The target is a co-chaperone DjlA N-terminal domain-containing protein from the Bacteroidota/Chlorobiota group.

Target sequence: MKTEAFQNLLLKSAISVMACDGSIDDSEIAEIRNMADNEIYFMGFDIEKPFEETLGYIKENGKNAINEYLNELNQHQLNSKQELLLIEVLIRTIESDNKIEDSEIKFLQMVKSKLSVSEETIITQFPQQMKYLIDFHNYGLHEEFTDEIEFTSDN

Starting minibinder: PKEKKMSAEDKIAESIIKSLLSGDGGDEDDEDKKIRLQTILFDLAEDDDFSEDTFMRFRRRIVDYVRR

All structures and effects on binding here are computational predictions, not measurements.

Do Leu37→Phe and Ala45→Lys leave the binder's predicted binding better or worse than at the start? Much worse. Both sit in the binder's second helix, where Leu37 grazes target Ile40 and the backbone of Ala45 hydrogen-bonds to target Asn79. The variant cannot be placed reliably on the target, so its contacts offer no explanation. Lys45 might be repelled by the nearby target Lys81.

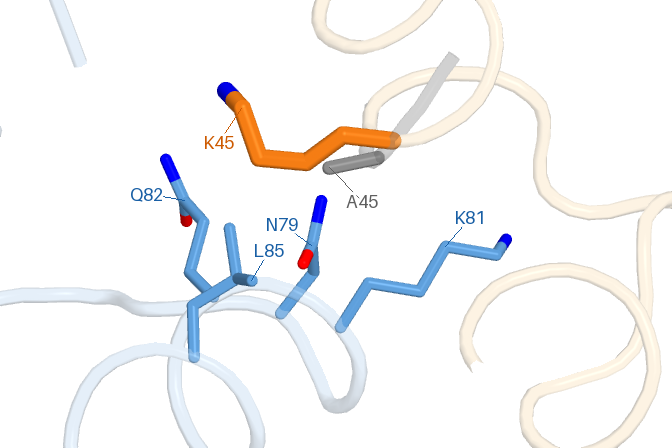
Binder Ala45→Lys near target Asn79, Lys81, Gln82 and Leu85, with the old side chain gray, the new one orange and target residues blue. The close-ups each come from a single predicted structure, whose polar contacts are dashed; some don't hold up in repeat predictions, and the text doesn't count them.

Say we put Ala45→Leu and Glu46→Gln into the binder. Is the prediction a gain, a loss or no real change? No real change. Leu45 keeps the backbone bond to target Asn79, adds one to Lys81 and lies against Phe6, Gln82 and Leu85. Gln46 remains peripheral. Binder Phe42, however, loses touch with target Leu85, so the leucine may be trading one contact for another. The starting design stays.

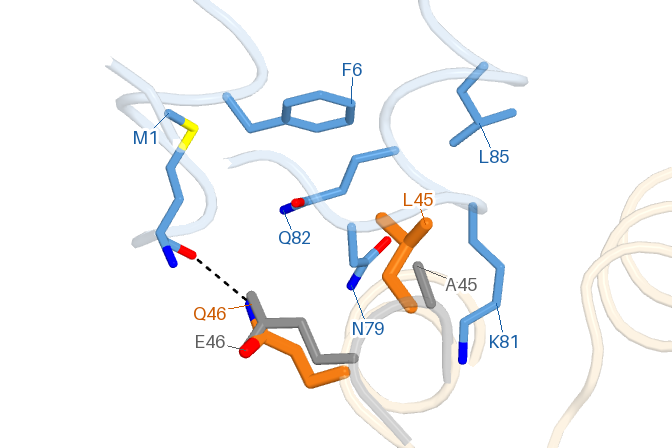
Binder Ala45→Leu and Glu46→Gln with target Met1, Phe6, Asn79, Lys81, Gln82 and Leu85.

Good or bad for predicted binding: Gln38→Tyr, Phe55→Asp and Arg67→Glu? Very bad, and no dependable complex emerges. In the starting binder, Gln38 rests on target Ile40 and Met43, while in the third helix Phe55 covers target Lys81 and Leu85 and Arg67 forms a salt bridge with target Glu39. Putting a charge against Leu85 and an acid opposite Glu39 could both be costly, and the tyrosine may contribute too.

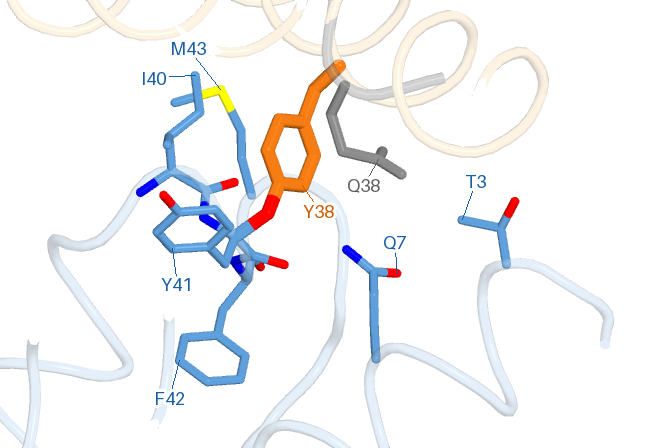
Binder Gln38→Tyr with target Thr3, Gln7, Ile40, Tyr41, Phe42 and Met43.

With Leu37→Phe, Gln38→Met and Leu41→Phe, is the binder expected to bind better or worse? Neither; it looks about equal, and the starting design stays. Binder Phe41 settles against target Ile40 and Leu85, but its neighbor Phe42 loses Leu85. Met38 still touches target Ile40 and Met43, without glutamine's hydrogen bond to the Met43 backbone. Phe37 makes no lasting contact, and its being tolerated here points suspicion at Lys45 in the first variant.

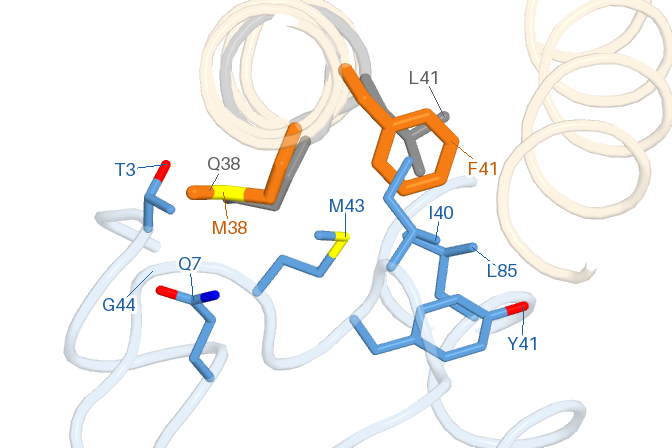
Binder Gln38→Met and Leu41→Phe with target Thr3, Gln7, Ile40, Tyr41, Met43 and Leu85.

Suppose the binder takes Leu44→Asp and Asp48→Glu. Gain, loss or no real change in modelled binding? A large loss. Leu44, in the second helix, and Asp48, in the following loop, only brush target Lys81. Acids might seem suited to that lysine, yet the variant finds no convincing placement. Aspartate is poor at sustaining helices, so it may unsettle this part of the binder.

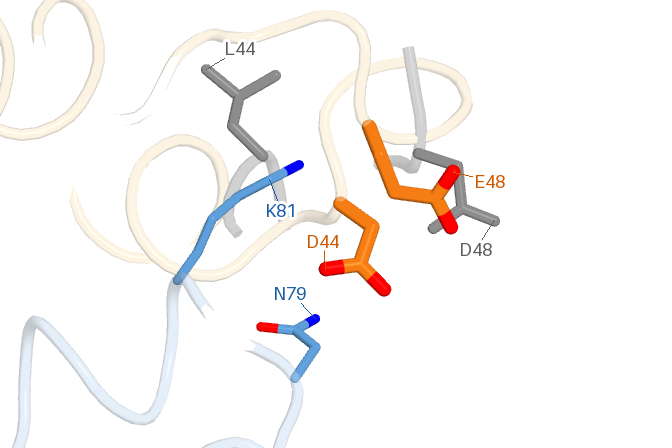
Binder Leu44→Asp and Asp48→Glu near target Asn79 and Lys81, with the variant laid onto the earlier design's pose.

Are Leu37→Lys and Glu46→Arg good or bad for predicted binding? Bad. The original residues lie at the rim, Leu37 by target Ile40 and Glu46 by target Met1, Asn79 and Gln82. Both mutations add positive charge, but the variant's placement is too uncertain to show which matters, or why.

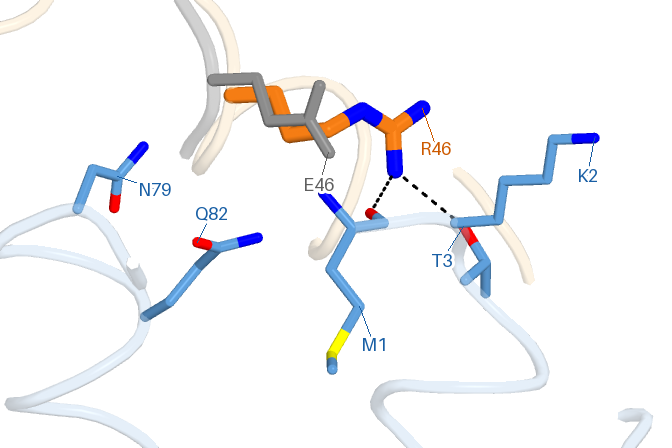
Binder Glu46→Arg with target Met1, Lys2, Thr3, Asn79 and Gln82.

Do Gln38→Lys and Glu52→Met make computed binding better or worse? Better. Lys38 preserves the contacts with target Ile40 and Met43, including the backbone hydrogen bond, and also reaches Thr3 and Gln7. In the third helix, Met52 gives up glutamate's hydrogen bond to target Ser80 but lies along Ser80, Lys81 and Leu84. Both long, flexible side chains plausibly cover the surface more fully. The pair is carried forward as the best design so far.

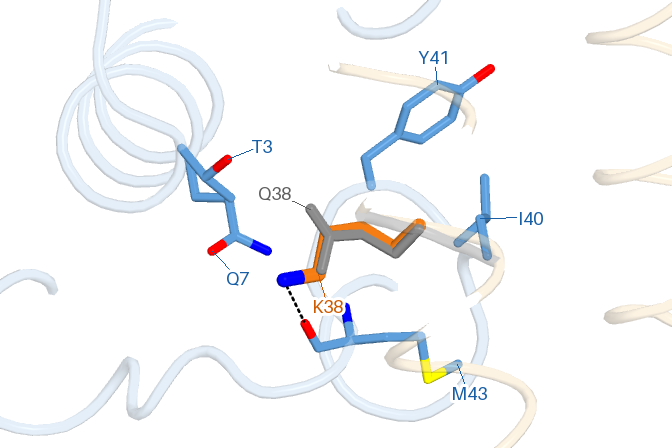
Binder Gln38→Lys with target Thr3, Gln7, Ile40, Tyr41 and Met43.

Say we now add Leu41→Ile and Arg67→His. Does the prediction show a gain, a loss or no real change? A gain, and both are kept. Binder residue 41 shifts from target Ile40 to Tyr41 and Leu85, a hydrophobic patch that suits isoleucine. Near the binder's end, His67 forfeits the salt bridge with target Glu39 but also removes a positive charge close to target Arg92. Either the new packing or the eased repulsion could account for the result.

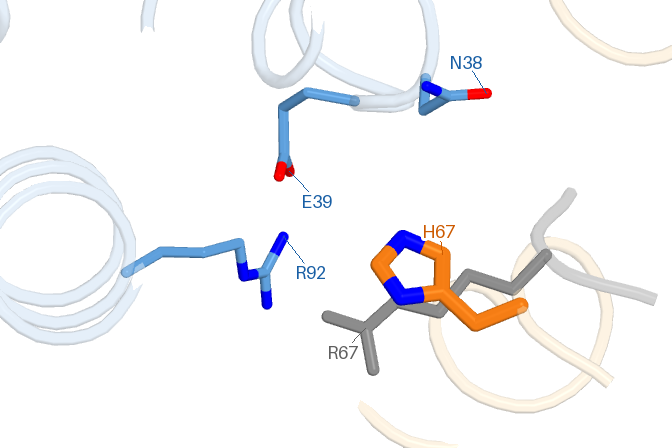
Binder Arg67→His with target Asn38, Glu39 and Arg92.

Good or bad for expected binding: Lys38→Phe, Ala45→Leu and Asp47→Leu? Very bad, with no trustworthy bound arrangement. In the best design so far, Lys38 spans target Ile40, Tyr41 and Met43, and the backbones of Ala45 and Asp47 bond to target Asn79 and Lys81, respectively. Leu45 is tolerated in an earlier variant, so the ring at 38 or the hydrophobic loop residue at 47 seems likelier to be responsible.

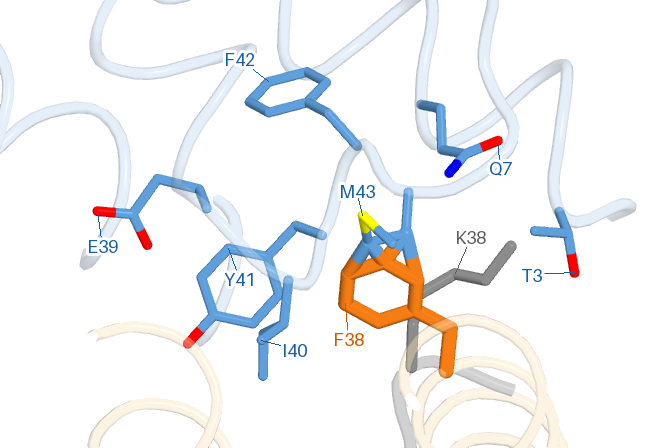
Binder Lys38→Phe with target Thr3, Gln7, Glu39, Ile40, Tyr41 and Met43.

Will Ile35→Val and Arg59→Lys leave predicted binding better or worse? Better, and both carry forward. Val35, in the second helix, keeps target Met43 but lets go of Gly44. Lys59, in the third, retains the salt bridge with target Glu88 and the contact with Leu85. It no longer touches target Tyr41 or holds its charge close to Arg92. As with His67, less repulsion from that arginine is a possible explanation.

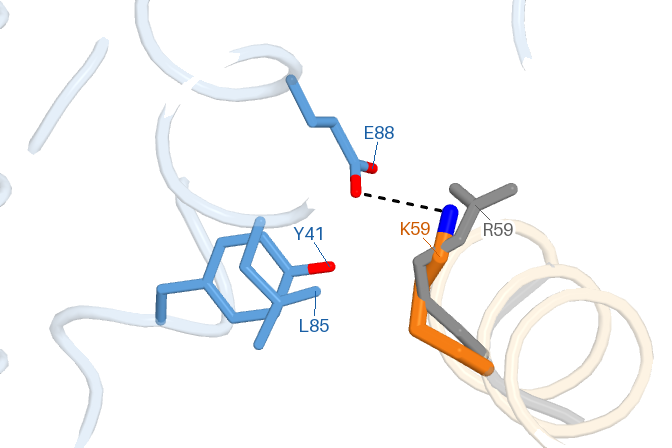
Binder Arg59→Lys with target Tyr41, Leu85 and Glu88.

Imagine adding Asp10→Glu, Asp32→Glu and Phe50→Val. Gain, loss or no real change in computed binding? A gain, making this the best design so far. Neither acid has a steady target contact before or after, and Val50 keeps the loop's backbone bond to target Lys81. Binder Leu44 and Ala45 gain contacts with Lys81, while Met52 swaps target Leu84 for Thr121. The benefit may be indirect: glutamate favors helices more than aspartate, and valine could reshape the loop.

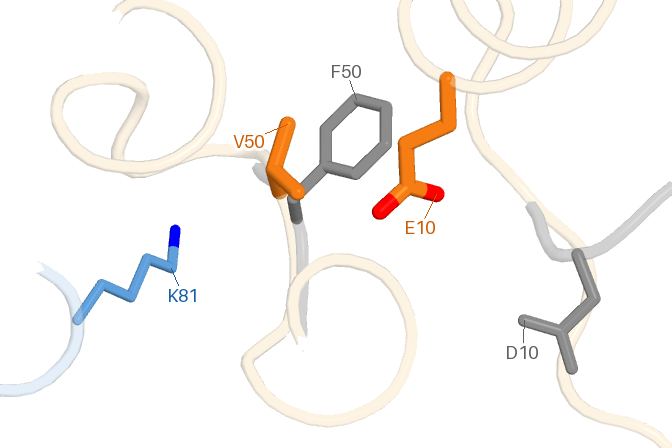
Binder Phe50→Val and Asp10→Glu, with target Lys81 drawn.

Are Lys38→Asn and Glu46→Asp predicted to be good or bad for binding? Bad. Asn38 hydrogen-bonds to the target backbone at Ile40, Tyr41 and Met43, but no longer rests against Met43. Asp46 loses the hydrogen bond that Glu46 now makes with target Gln82. Shorter side chains seem to lack the reach for these sites, and the added backbone bonds do not rescue the variant.

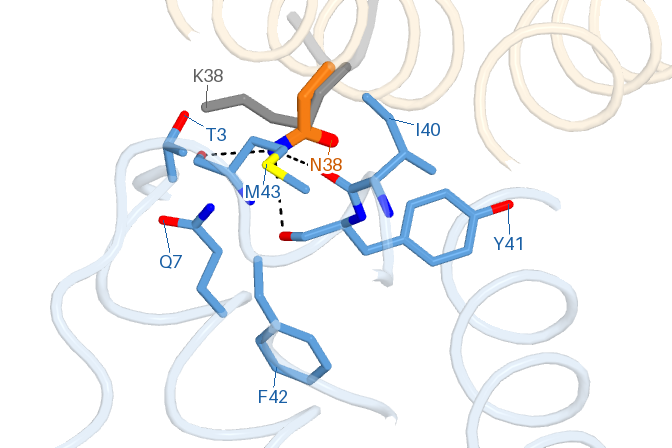
Binder Lys38→Asn with target Thr3, Gln7, Ile40, Tyr41, Phe42 and Met43.

Is modelled binding better or worse with Leu37→Trp and Lys38→His? Far worse. Trp37 leans on target Ile40 and Met43, while His38 keeps the backbone bond to Met43 but loses Ile40. Binder Val35 also loses target Met43, and binder Leu44 its bond to target Lys81. Adjacent rings may crowd the site, though the contacts only partly explain so large a drop.

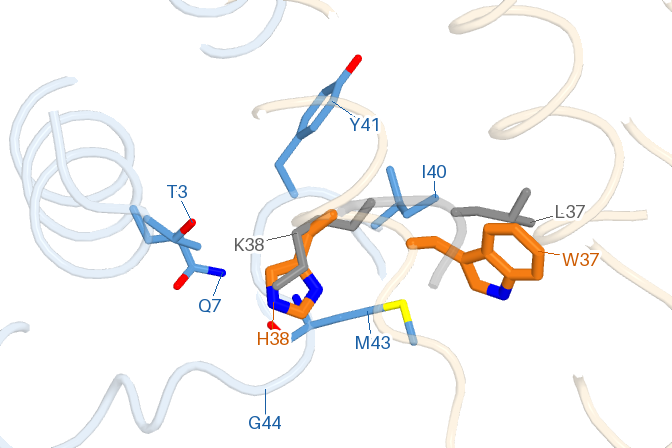
Binder Lys38→His and Leu37→Trp with target Thr3, Gln7, Ile40, Tyr41, Met43 and Gly44.

Say we introduce Pro1→Ser and Phe42→Leu. Should we expect a gain, a loss or no real change in binding? A large loss. The binder's first residue has no stable contact in either form. Its Phe42, in the second helix, bridges target Thr3, Phe6, Gln7, Tyr41 and Leu85, whereas leucine misses Tyr41 and Leu85. The smaller side chain probably underfills this pocket.

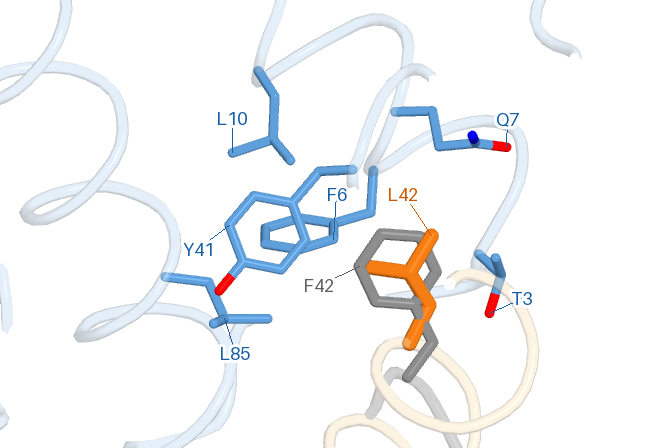
Binder Phe42→Leu with target Thr3, Phe6, Gln7, Leu10, Tyr41 and Leu85.

Good or bad for computed binding: Glu46→Ser and Val63→Asp? Bad. Ser46 fails to keep the hydrogen bond to target Gln82. In the third helix, Val63 sits loosely among target Ile40, Tyr41, Glu88 and Arg92, and aspartate there puts a negative charge close to Glu88. The lost bond and the repulsion may both contribute.

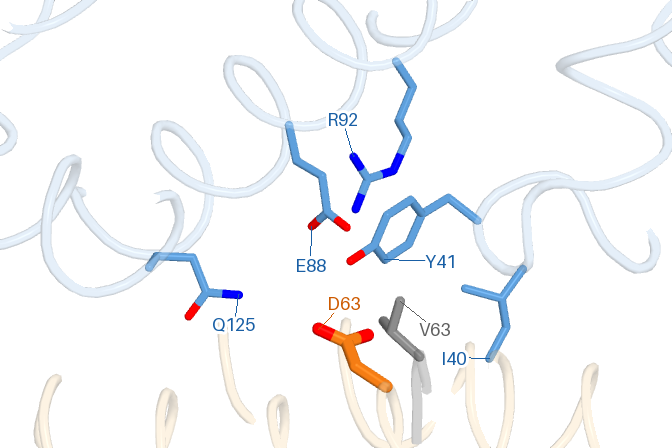
Binder Val63→Asp with target Ile40, Tyr41, Glu88, Arg92 and Gln125.

Do Lys4→Asp and Ala45→Gly leave predicted binding better or worse? Worse. Binder residue 4 has no sustained contact either way. Gly45 keeps the backbone bond to target Asn79 but lacks the methyl group that touches Lys81, and binder Glu46 loses its bond to target Gln82. Glycine's flexibility may also loosen the end of the helix.

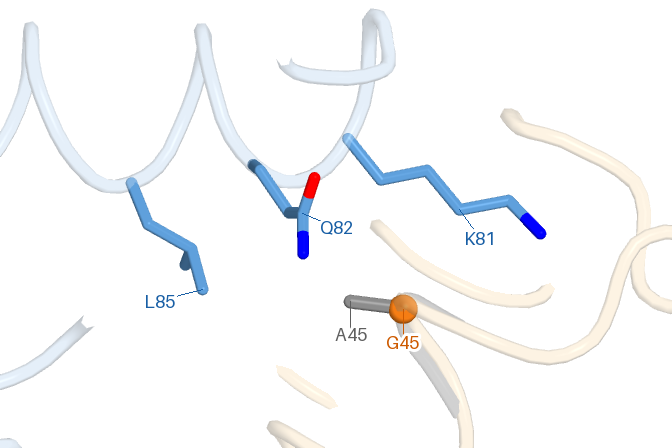
Binder Ala45→Gly with target Lys81, Gln82 and Leu85.

Suppose we combine Ser15→Asn with Phe42→Leu. Is a gain, a loss or no real change in binding predicted? A large loss. Position 15, in the binder's first helix, has no steady contact before or after. Leu42 reaches target Tyr41 this time but again misses Leu85. Similar drops with different partner mutations, neither at the interface, strongly suggest that losing the phenylalanine is the cause.

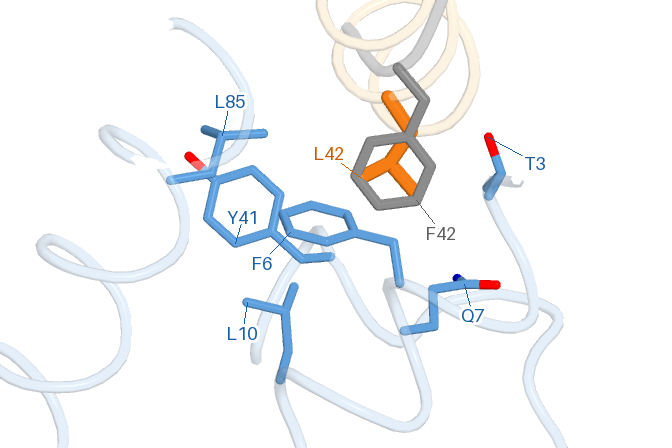
Binder Phe42→Leu among target Thr3, Phe6, Gln7, Leu10, Tyr41 and Leu85.

Are Val35→Ile, Leu37→Met and Glu46→Phe good or bad for modelled binding? Bad. Ile35 still touches target Met43, and Met37 still only skims target Ile40. Phe46 lies against target Phe6 and Gln82 but cannot make glutamate's hydrogen bond. Farther away, binder His67 loses its hold on target Glu39 and Ile40. The new aromatic contact apparently does not repay these losses.

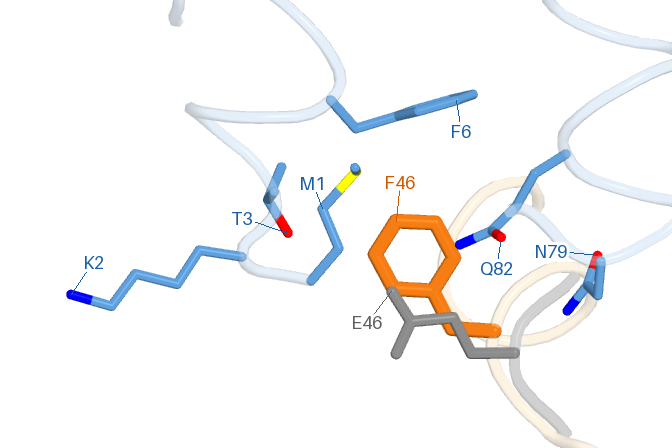
Binder Glu46→Phe with target Met1, Lys2, Thr3, Phe6, Asn79 and Gln82.

The best design overall carries Asp10→Glu, Asp32→Glu, Ile35→Val, Gln38→Lys, Leu41→Ile, Phe50→Val, Glu52→Met, Arg59→Lys and Arg67→His. It is predicted to bind far better than the starting design, with a confidently modelled interface.

Final sequence: PKEKKMSAEEKIAESIIKSLLSGDGGDEDDEEKKVRLKTIIFDLAEDDDVSMDTFMRFKRRIVDYVHR

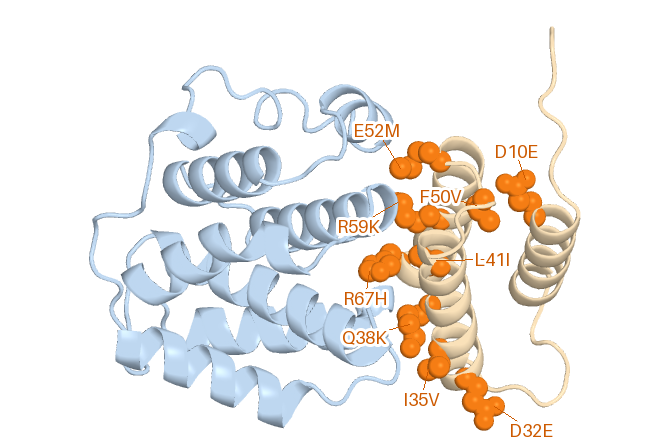
The whole final complex, with the target pale blue, the binder pale orange and side chains that differ from the start as orange spheres.

Since the mutations always come in groups, each preference is an inference. Most clearly, the predictions favor phenylalanine at binder position 42, spanning the target pocket from Phe6 to Tyr41 and Leu85. Binder Ile41 and Phe55 add hydrophobic cover over Leu85. Position 38 seems to suit a long, flexible side chain such as lysine, which lies across target Ile40, Tyr41 and Met43 and bonds to the Met43 backbone. Binder Lys34 and Val35 also cover that methionine.

Around target Asn79 and Lys81, the predictions favor backbone hydrogen bonds from binder residues 44, 45, 47 and 50, with alanine at 45 and a glutamate at 46 reaching target Gln82. In the third helix, they favor methionines at 52 and 56 along the surface around target Ser80, Leu84 and Gln125, lysine at 59 paired with target Glu88, and Val66 and His67 against target Ile40.

The predictions argue against shrinking binder Phe42, placing a ring or a short side chain at 38, using glycine or lysine at 45, and putting aspartate at 44 or 55. They also suggest keeping added acids away from target Glu88 and arginines away from target Arg92.